The surface to be covered here is awkward because it is mixed. A greasy patch of aromatic and aliphatic side chains runs along a helix, and charged groups of both signs crowd its edges. A binder has to bury the first without leaving the second unanswered. The target is a UPF0033 domain-containing protein from Euryarchaeota, and the binder is a 79-residue minibinder. Every structure and outcome below is a structure prediction model's opinion of the interface; nothing was measured in a laboratory.

Target sequence: MELKLKQIEDGVFELDVRGNACPFPQIYTELALKKIGDARLEIITDNPPSARDLPIVLKKRGYQVESEKEGDHWRIKIWK

Starting binder: DDAEEELFAALVSIFVDDPEDARILKKKFEEAIKTGNWDPFIDFLRSLMKKNGLDPDSIKDDSSFSSKKWKKLFNEFAQ

Backbone model:
Amino acid sequence: MELKLKQIEDGVFELDVRGNACPFPQIYTELALKKIGDARLEIITDNPPSARDLPIVLKKRGYQVESEKEGDHWRIKIWK
Amino acid sequence: DDAEEELFAALVSIFVDDPEDARILKKKFEEAIKTGNWDPFIDFLRSLMKKNGLDPDSIKDDSSFSSKKWKKLFNEFAQ
Repeated sequence: MELKLKQIEDGVFELDVRGNACPFPQIYTELALKKIGDARLEIITDNPPSARDLPIVLKKRGYQVESEKEGDHWRIKIWK
Repeated sequence: DDAEEELFAALVSIFVDDPEDARILKKKFEEAIKTGNWDPFIDFLRSLMKKNGLDPDSIKDDSSFSSKKWKKLFNEFAQ
């Protein structure tokens, strides 16, 4: 499978999942986290339910999560 | 298939804490792939979301979660 991960800084990756509805942003996020290991991940989504729910489910998994609305999309920052 | 197993494992990791729920979800996932009817899978996934304090209406009954969408994802993984 080809994830369109973009390295935006040393140890920080970005994944643009706009155009996808639940549960696909969540699936892509999990796949990216498995691929990048301990690096930080920033998810771009335009799906409001995903932007609300991703922080909830990832915090249960022990991640630190910060979500910020940027105009018409959300940037969700995920690290340990 | 490895691609289907990887997609399912990701879904379970996000939404499922209970091993019995994971087993039931896997059975419904396999039937949805085989039959093209995703309604039983979607209904169960919604019940799990509600059980975990998430809004079950986040998963819409539309083309976003159709067998066509899953076939597209599977083809991307199988490449």

On the target, Phe24, Ile27, Tyr28 and Leu31 supply much of the greasy surface, with Met1 and Pro23 nearby. Glu30, Lys34, Arg52, Asp53, Lys60 and Arg61 bring the charge. The starting binder is the first incumbent, and the model cannot place it on the target with any confidence, so its contacts are unknown.

## Step 1: Leu73Phe

Leu73 sits on the binder's last helix. The mutation swaps a branched aliphatic side chain for a larger aromatic one. With Leu73Phe, the predicted affinity of the binder for the target falls, and the starting design remains the incumbent. The variant has no reliable placement either, so contacts cannot explain the result.

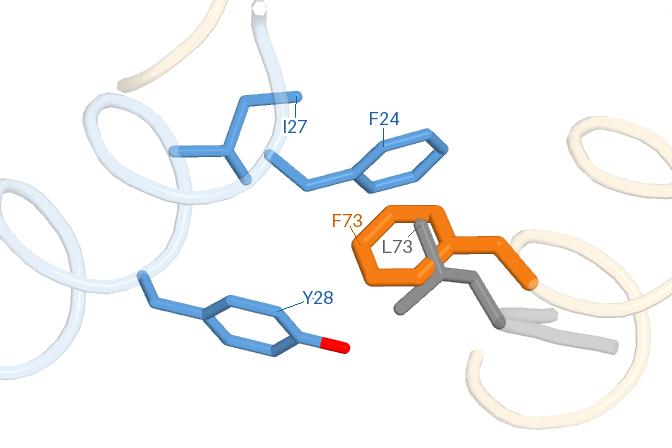
Leu73Phe near target residues Phe24, Ile27 and Tyr28, with the old side chain gray, the new one orange and the target blue. The close-ups each come from a single predicted structure, whose polar contacts are dashed; a bond that most other predictions lack is treated as absent in the text.

## Step 2: Asp55Ser

Asp55 lies in a binder loop, and serine removes its negative charge while keeping it polar. The target bound by the Asp55Ser variant is predicted to associate less readily than the incumbent, which stays unchanged. Again neither design is placed reliably, and the cause stays open.

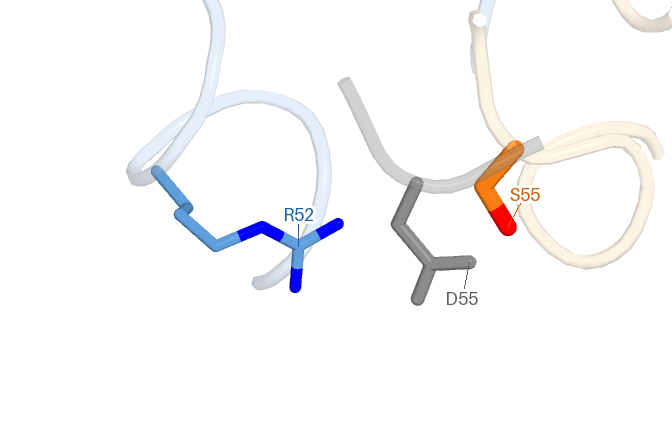
Asp55Ser on the binder, drawn with target residue Arg52.

## Step 3: Ile59Met + Lys69Glu

Ile59 is in a loop and Lys69 is on the last helix. One mutation exchanges two greasy side chains; the other reverses a charge. When the pair is modeled, the complex with the target is destabilized, so both are dropped. With no dependable contacts before or after, the loss cannot be assigned to either.

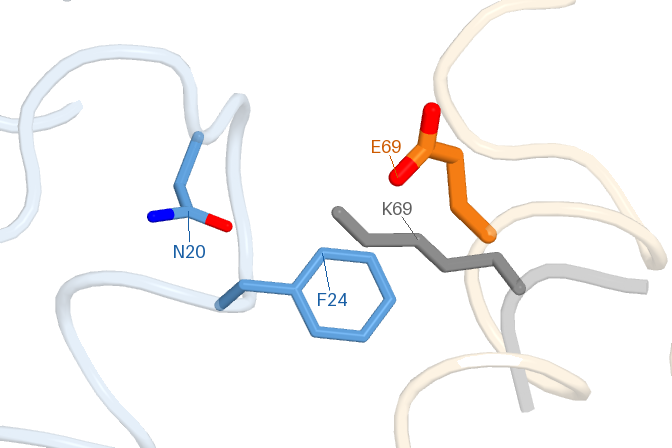
Lys69Glu on the binder, drawn with target residues Asn20 and Phe24.

## Step 4: Lys60Pro

Lys60 of the binder, another loop residue, gives up a long charged side chain for a rigid ring. The affinity conferred by Lys60Pro is predicted to trail that of the incumbent, and the lysine stays. No trustworthy contact exists to account for it.

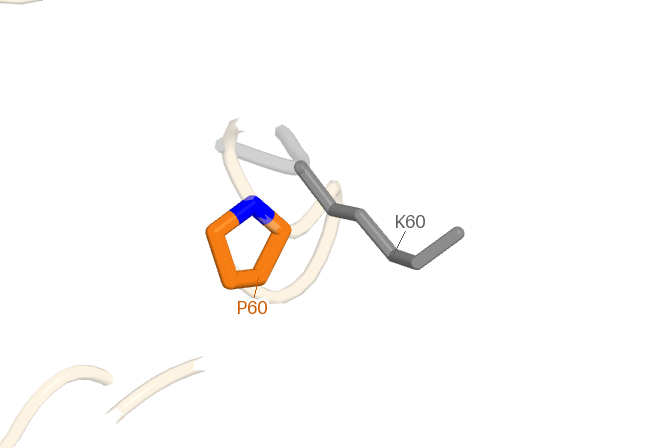
Lys60Pro, with the old binder laid onto the new pose and no target residue close enough to be drawn.

## Step 5: Phe15Tyr + Lys26Arg

Phe15 is on the first helix and Lys26 on the second. Tyrosine adds a hydroxyl to the same ring, and arginine keeps the positive charge. With Phe15Tyr + Lys26Arg, the predicted affinity of the binder for the target rises by a large margin, and the pair becomes the incumbent. The model now settles on a pose. Tyr15 rests against the target's Pro23, while Arg26 has no steady contact. An aromatic ring suits a proline, but the old ring might have done the same, so the gain belongs to the pair.

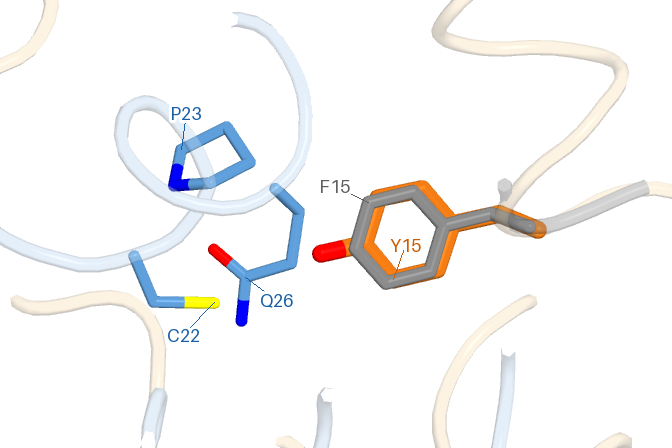
Phe15Tyr on the binder, drawn with target residues Cys22, Pro23 and Gln26.

## Step 6: Ile14Trp

Ile14, on the first helix, lies against the target's Gln26, Ile27, Glu30 and Val57. Tryptophan is much bulkier. The target bound by the Ile14Trp variant is predicted to associate less readily than the incumbent, and isoleucine is kept. The pose shifts: Trp14 keeps Gln26 and Val57, reaches Asp53 and Leu54 of the target, and loses Ile27 and Glu30. Binder Leu11 gains Pro23, but binder Leu54 leaves Asp53, Ile56 and Val57. The likely reason is size, with the large ring system displacing neighbors that were already well seated.

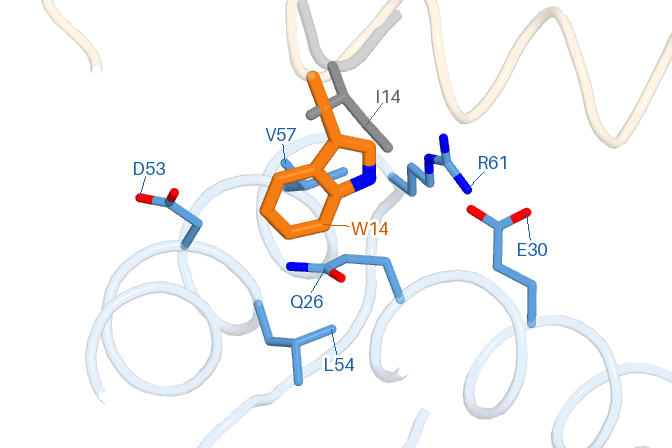
Ile14Trp, with the old binder laid onto the new pose, drawn with target residues including Gln26, Glu30, Asp53 and Val57.

## Step 7: Phe77Val

Phe77, near the end of the last helix, covers Met1 and Leu31 of the target. Valine is smaller but still greasy. When Phe77Val is modeled, the complex with the target is stabilized, and the mutation joins the incumbent. Val77 keeps Met1 and gives up Leu31. Nearby, Glu76 now hydrogen-bonds to Tyr28, and the backbones of Gln79 and the target's Met1 pair up. The smaller side chain may relieve crowding at this end of the helix.

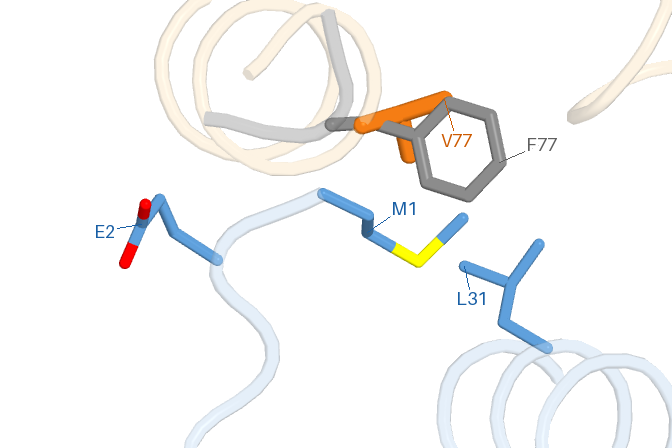
Phe77Val on the binder, drawn with target residues Met1, Glu2 and Leu31.

## Step 8: Leu11Gln + Ser13Pro + Phe65Ile

Leu11 and Ser13 share the first helix, where they touch Ile27 and Glu30 of the target; Phe65, on the last helix, touches Pro23. The affinity conferred by the three mutations is predicted to trail that of the incumbent by a wide margin, and all are dropped. The confident pose disappears. Polar glutamine is a poor partner for Ile27, which may contribute, but the trio cannot be untangled.

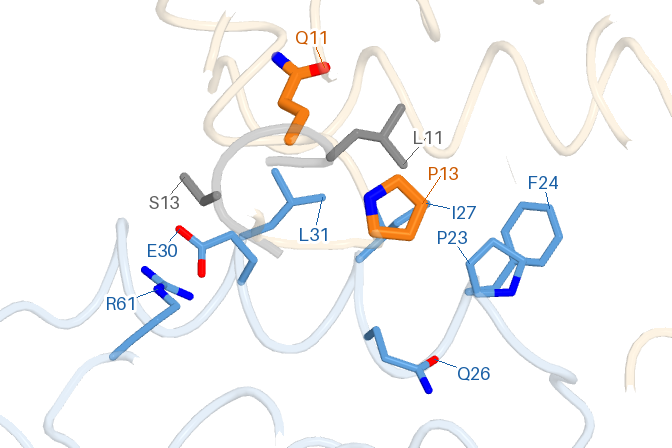
Leu11Gln and Ser13Pro, with the variant laid onto the earlier pose, drawn with target residues including Pro23, Ile27 and Glu30.

## Step 9: Leu45Ala + Glu76Asp

Leu45, on the third helix, lies against Pro23. Glu76, on the last, hydrogen-bonds to Tyr28 and rests against it. Alanine cuts the first side chain back; aspartate shortens the second and keeps its charge. With Leu45Ala + Glu76Asp, the predicted affinity of the binder for the target falls steeply, and the incumbent stands. The pose is lost. Alanine's smaller greasy surface may be part of the reason, though the pair leaves that unproven.

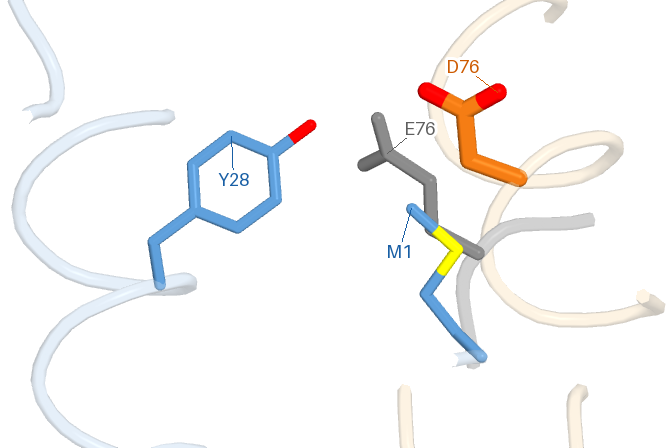
Glu76Asp on the binder, drawn with target residues Met1 and Tyr28.

## Step 10: Ser13Arg + Asn52Leu + Asp55Ser

Ser13 touches Glu30, Asn52 on the third helix hydrogen-bonds to the target's Lys60, and loop residue Asp55 only grazes Arg52. The target bound by this triple variant is predicted to associate more readily than the incumbent, and all three mutations are carried forward. Arg13 forms a salt bridge with Glu30, though it also sits near like-charged Arg61. Leu52 gives up the hydrogen bond and keeps only a marginal contact with Lys60. Ser55 hydrogen-bonds to Arg52 and Asp53, and its backbone bonds to Asp53 as well; the backbone of binder Gly53 bonds to Arg52. Opposite charges at Arg13 and Glu30 offer a plausible reason, but the gain belongs to the set.

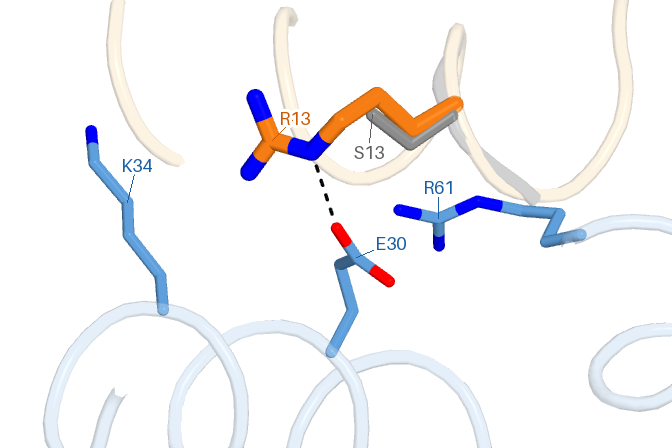
Ser13Arg on the binder, drawn with target residues Glu30, Lys34 and Arg61.

## Step 11: Tyr15Phe + Ser55Asp + Val77Phe

This step returns three positions to their starting residues. Tyr15 touches Pro23, Ser55 holds Arg52 and Asp53, and Val77 touches Met1. When the three are modeled together, the complex with the target is strongly destabilized, and none is kept. Phe15 still meets Pro23, Asp55 makes a salt bridge with Arg52, and Phe77 spreads over Met1, Ile27, Tyr28 and Leu31; Leu7 also reaches Ile27. Against that, Gly53 loses Arg52, Lys69 loses Phe24 and Trp70 loses Ile27. Bulky Phe77 may be crowding out its helix neighbors, but the other two changes could matter too.

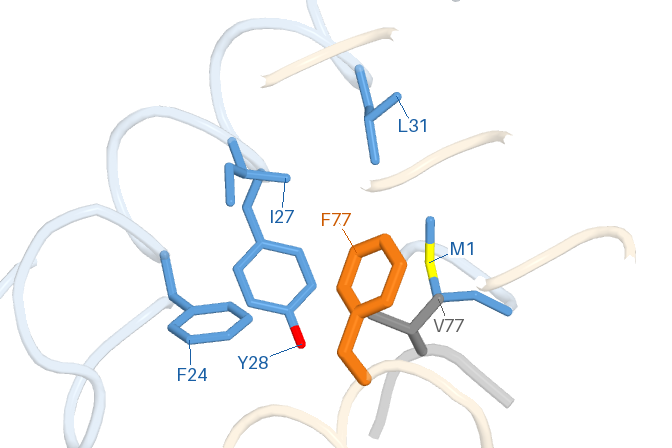
Val77Phe, with the old binder laid onto the new pose, drawn with target residues Met1, Phe24, Ile27, Tyr28 and Leu31.

## Step 12: Leu11Ile + Ile14Leu

Both residues are on the first helix. Leu11 touches Ile27, and Ile14 touches Gln26, Ile27 and Glu30. The affinity conferred by the pair is predicted to trail that of the incumbent by a wide margin, and both revert. The pose is lost, although these side chains match in size and polarity. The contacts don't say why.

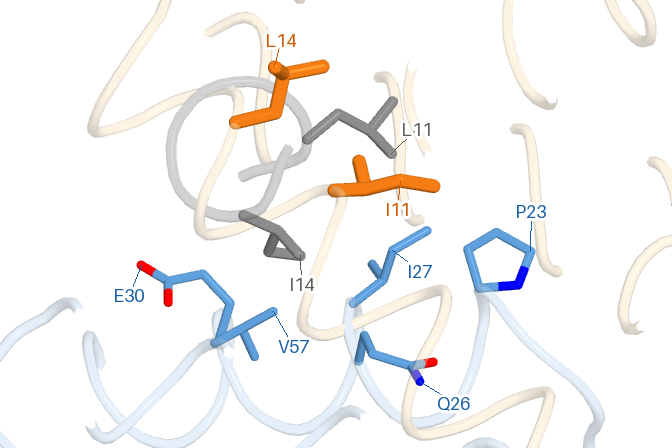
Leu11Ile and Ile14Leu, with the variant laid onto the earlier pose, drawn with target residues including Gln26, Ile27 and Glu30.

## Step 13: Ile14Leu + Ile59Met + Ser64Ala

Ile14 has the contacts just described, Ile59 touches Cys22, and Ser64 on the last helix has no steady partner. With these three mutations, the predicted affinity of the binder for the target falls, and the incumbent holds. Leu14 keeps every contact of Ile14. Ala64 gains Ala21, Ala10 gains Leu31 and Phe65 gains Pro23. But Met59 loses Cys22, as does Ser58; Leu45 leaves Pro23, and Gly53 loses its backbone bond to Arg52. The losses around the loops probably outweigh the gains.

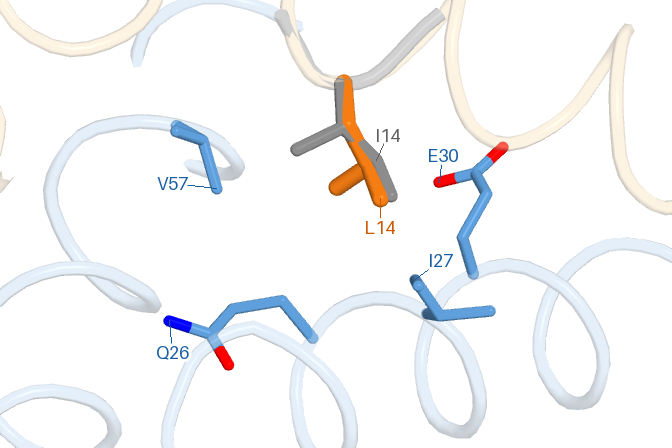
Ile14Leu on the binder, drawn with target residues Gln26, Ile27, Glu30 and Val57.

## Step 14: Leu73Phe

Now that there is a pose, Leu73 can be seen lying against Phe24, Ile27 and Tyr28. The target bound by the Leu73Phe variant is predicted to associate far less readily than the incumbent, and leucine stays. The confident placement vanishes. Phenylalanine is probably too large for the space leucine fills.

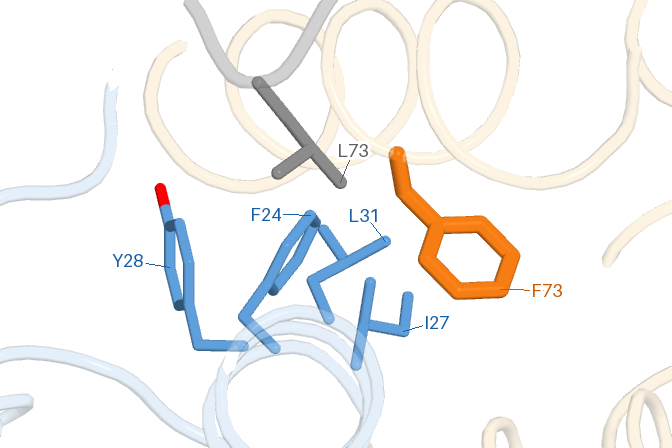
Leu73Phe, with the variant laid onto the earlier pose, drawn with target residues Phe24, Ile27, Tyr28 and Leu31.

## Step 15: Val12Ala + Lys27Arg + Ala78Val

These residues, on the first, second and last helices, have no steady contact with the target. When the three are modeled together, the complex with the target is strongly destabilized, and all are dropped. The pose goes too, and the interface contacts offer no explanation.

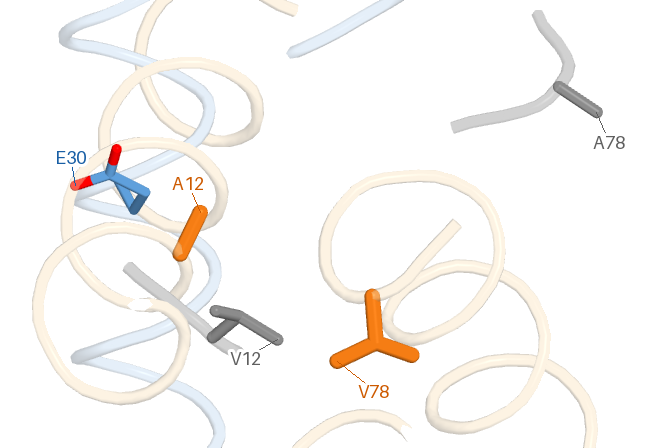
Val12Ala and Ala78Val, with the variant laid onto the earlier pose, drawn with target residue Glu30.

## Step 16: Ile14Leu + Glu76Asp

Ile14 touches Gln26, Ile27 and Glu30. Glu76 hydrogen-bonds to Tyr28, rests against it, and pairs backbone to backbone with the target's Glu2. The affinity conferred by Ile14Leu + Glu76Asp is predicted to exceed that of the incumbent, and both are carried forward. Leu14 and Asp76 keep all of those contacts, and Ile59 gains Pro23. Both swaps preserve polarity and charge, which fits the intact interface but only partly explains a gain.

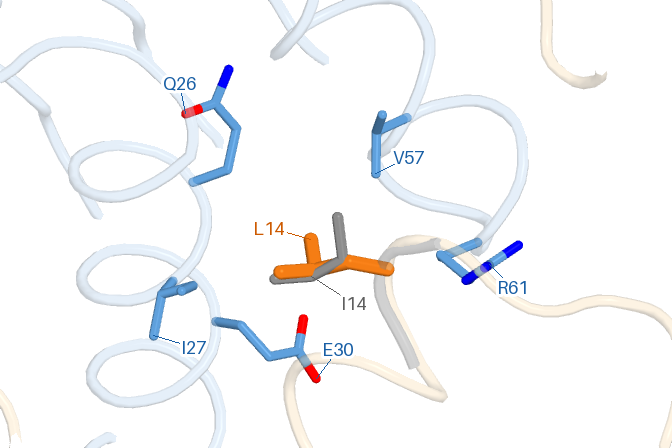
Ile14Leu on the binder, drawn with target residues Gln26, Ile27, Glu30, Val57 and Arg61.

## Step 17: Lys68Ala + Leu73Phe

Lys68, on the last helix, has no steady target contact; Leu73 still covers Phe24, Ile27 and Tyr28. With the pair, the predicted affinity of the binder for the target falls steeply, and the incumbent remains. The pose is lost. The larger ring at 73 is a likely contributor, but this pair alone cannot exclude Lys68Ala.

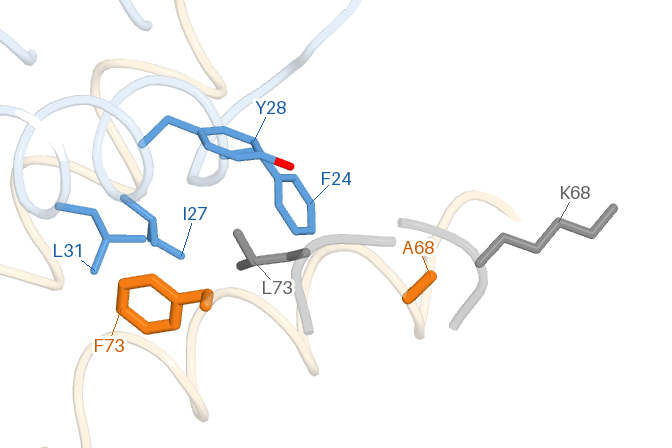
Lys68Ala and Leu73Phe, with the variant laid onto the earlier pose, drawn with target residues Phe24, Ile27, Tyr28 and Leu31.

## Step 18: Leu73Phe

The same leucine, with the same three contacts, is changed alone. The target bound by the Leu73Phe variant is predicted to associate far less readily than the incumbent, so Leu73 is retained. The placement is lost here without any change at Lys68, which again points to a poor fit for the larger aromatic side chain.

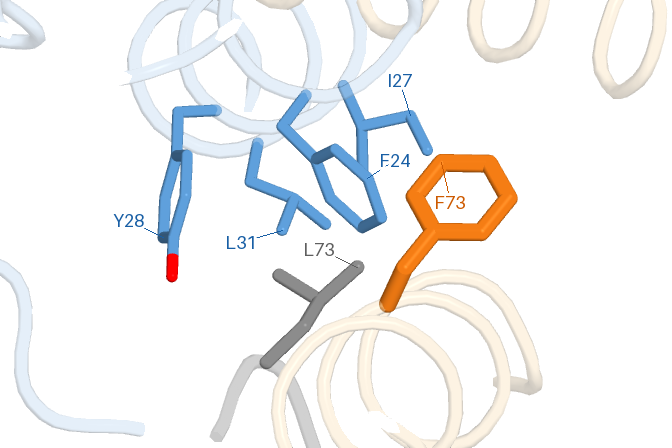
Leu73Phe alone, with the variant laid onto the earlier pose, drawn with target residues Phe24, Ile27, Tyr28 and Leu31.

## What this target wants

The best design overall is the one from step 16, predicted to be far better than the start and confidently placed. It carries Ser13Arg, Ile14Leu, Phe15Tyr, Lys26Arg, Asn52Leu, Asp55Ser, Glu76Asp and Phe77Val.

Best binder: DDAEEELFAALVRLYVDDPEDARILRKKFEEAIKTGNWDPFIDFLRSLMKKLGLSPDSIKDDSSFSSKKWKKLFNDVAQ

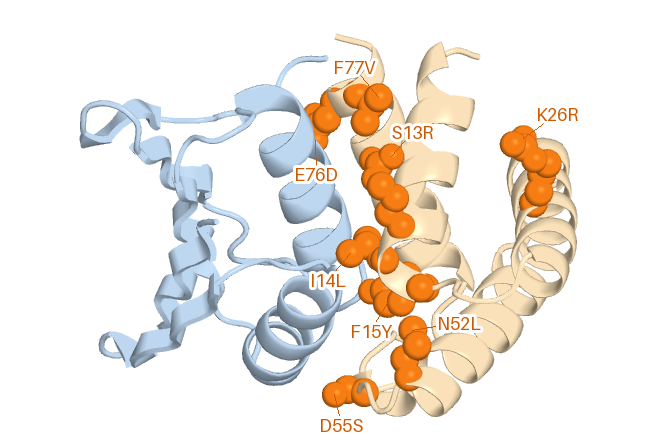
The whole complex, with the target pale blue, the binder pale orange and the side chains that differ from the start as orange spheres.

The predictions favor a compact greasy core. Leu73 against Phe24, Ile27 and Tyr28 is the clearest case: phenylalanine there does worse every time, including alone. Position 14 accepts leucine or isoleucine against Gln26, Ile27 and Glu30, but not tryptophan. Position 77 favors valine over phenylalanine beside Met1. Leu11, Leu45 and Ile59 look worth keeping against Ile27, Pro23 and Cys22, though their replacements were only tried in company.

Around that core, polar groups should match their partners. Arg13 answers Glu30, Ser55 bonds to Arg52 and Asp53, and an acid at 76 bonds to Tyr28. Lys69 bonds to Asn20 and the backbone of Gly19. The serine carries a caveat: it is predicted to hurt alone in the unplaced starting design and appears in a gain only as part of a set. Tyr15 suits Pro23, but its credit is shared with Arg26.

What to avoid is extra bulk at 14, 73 and 77, and casual changes away from the interface: the trio at 12, 27 and 78 costs the pose without touching the target.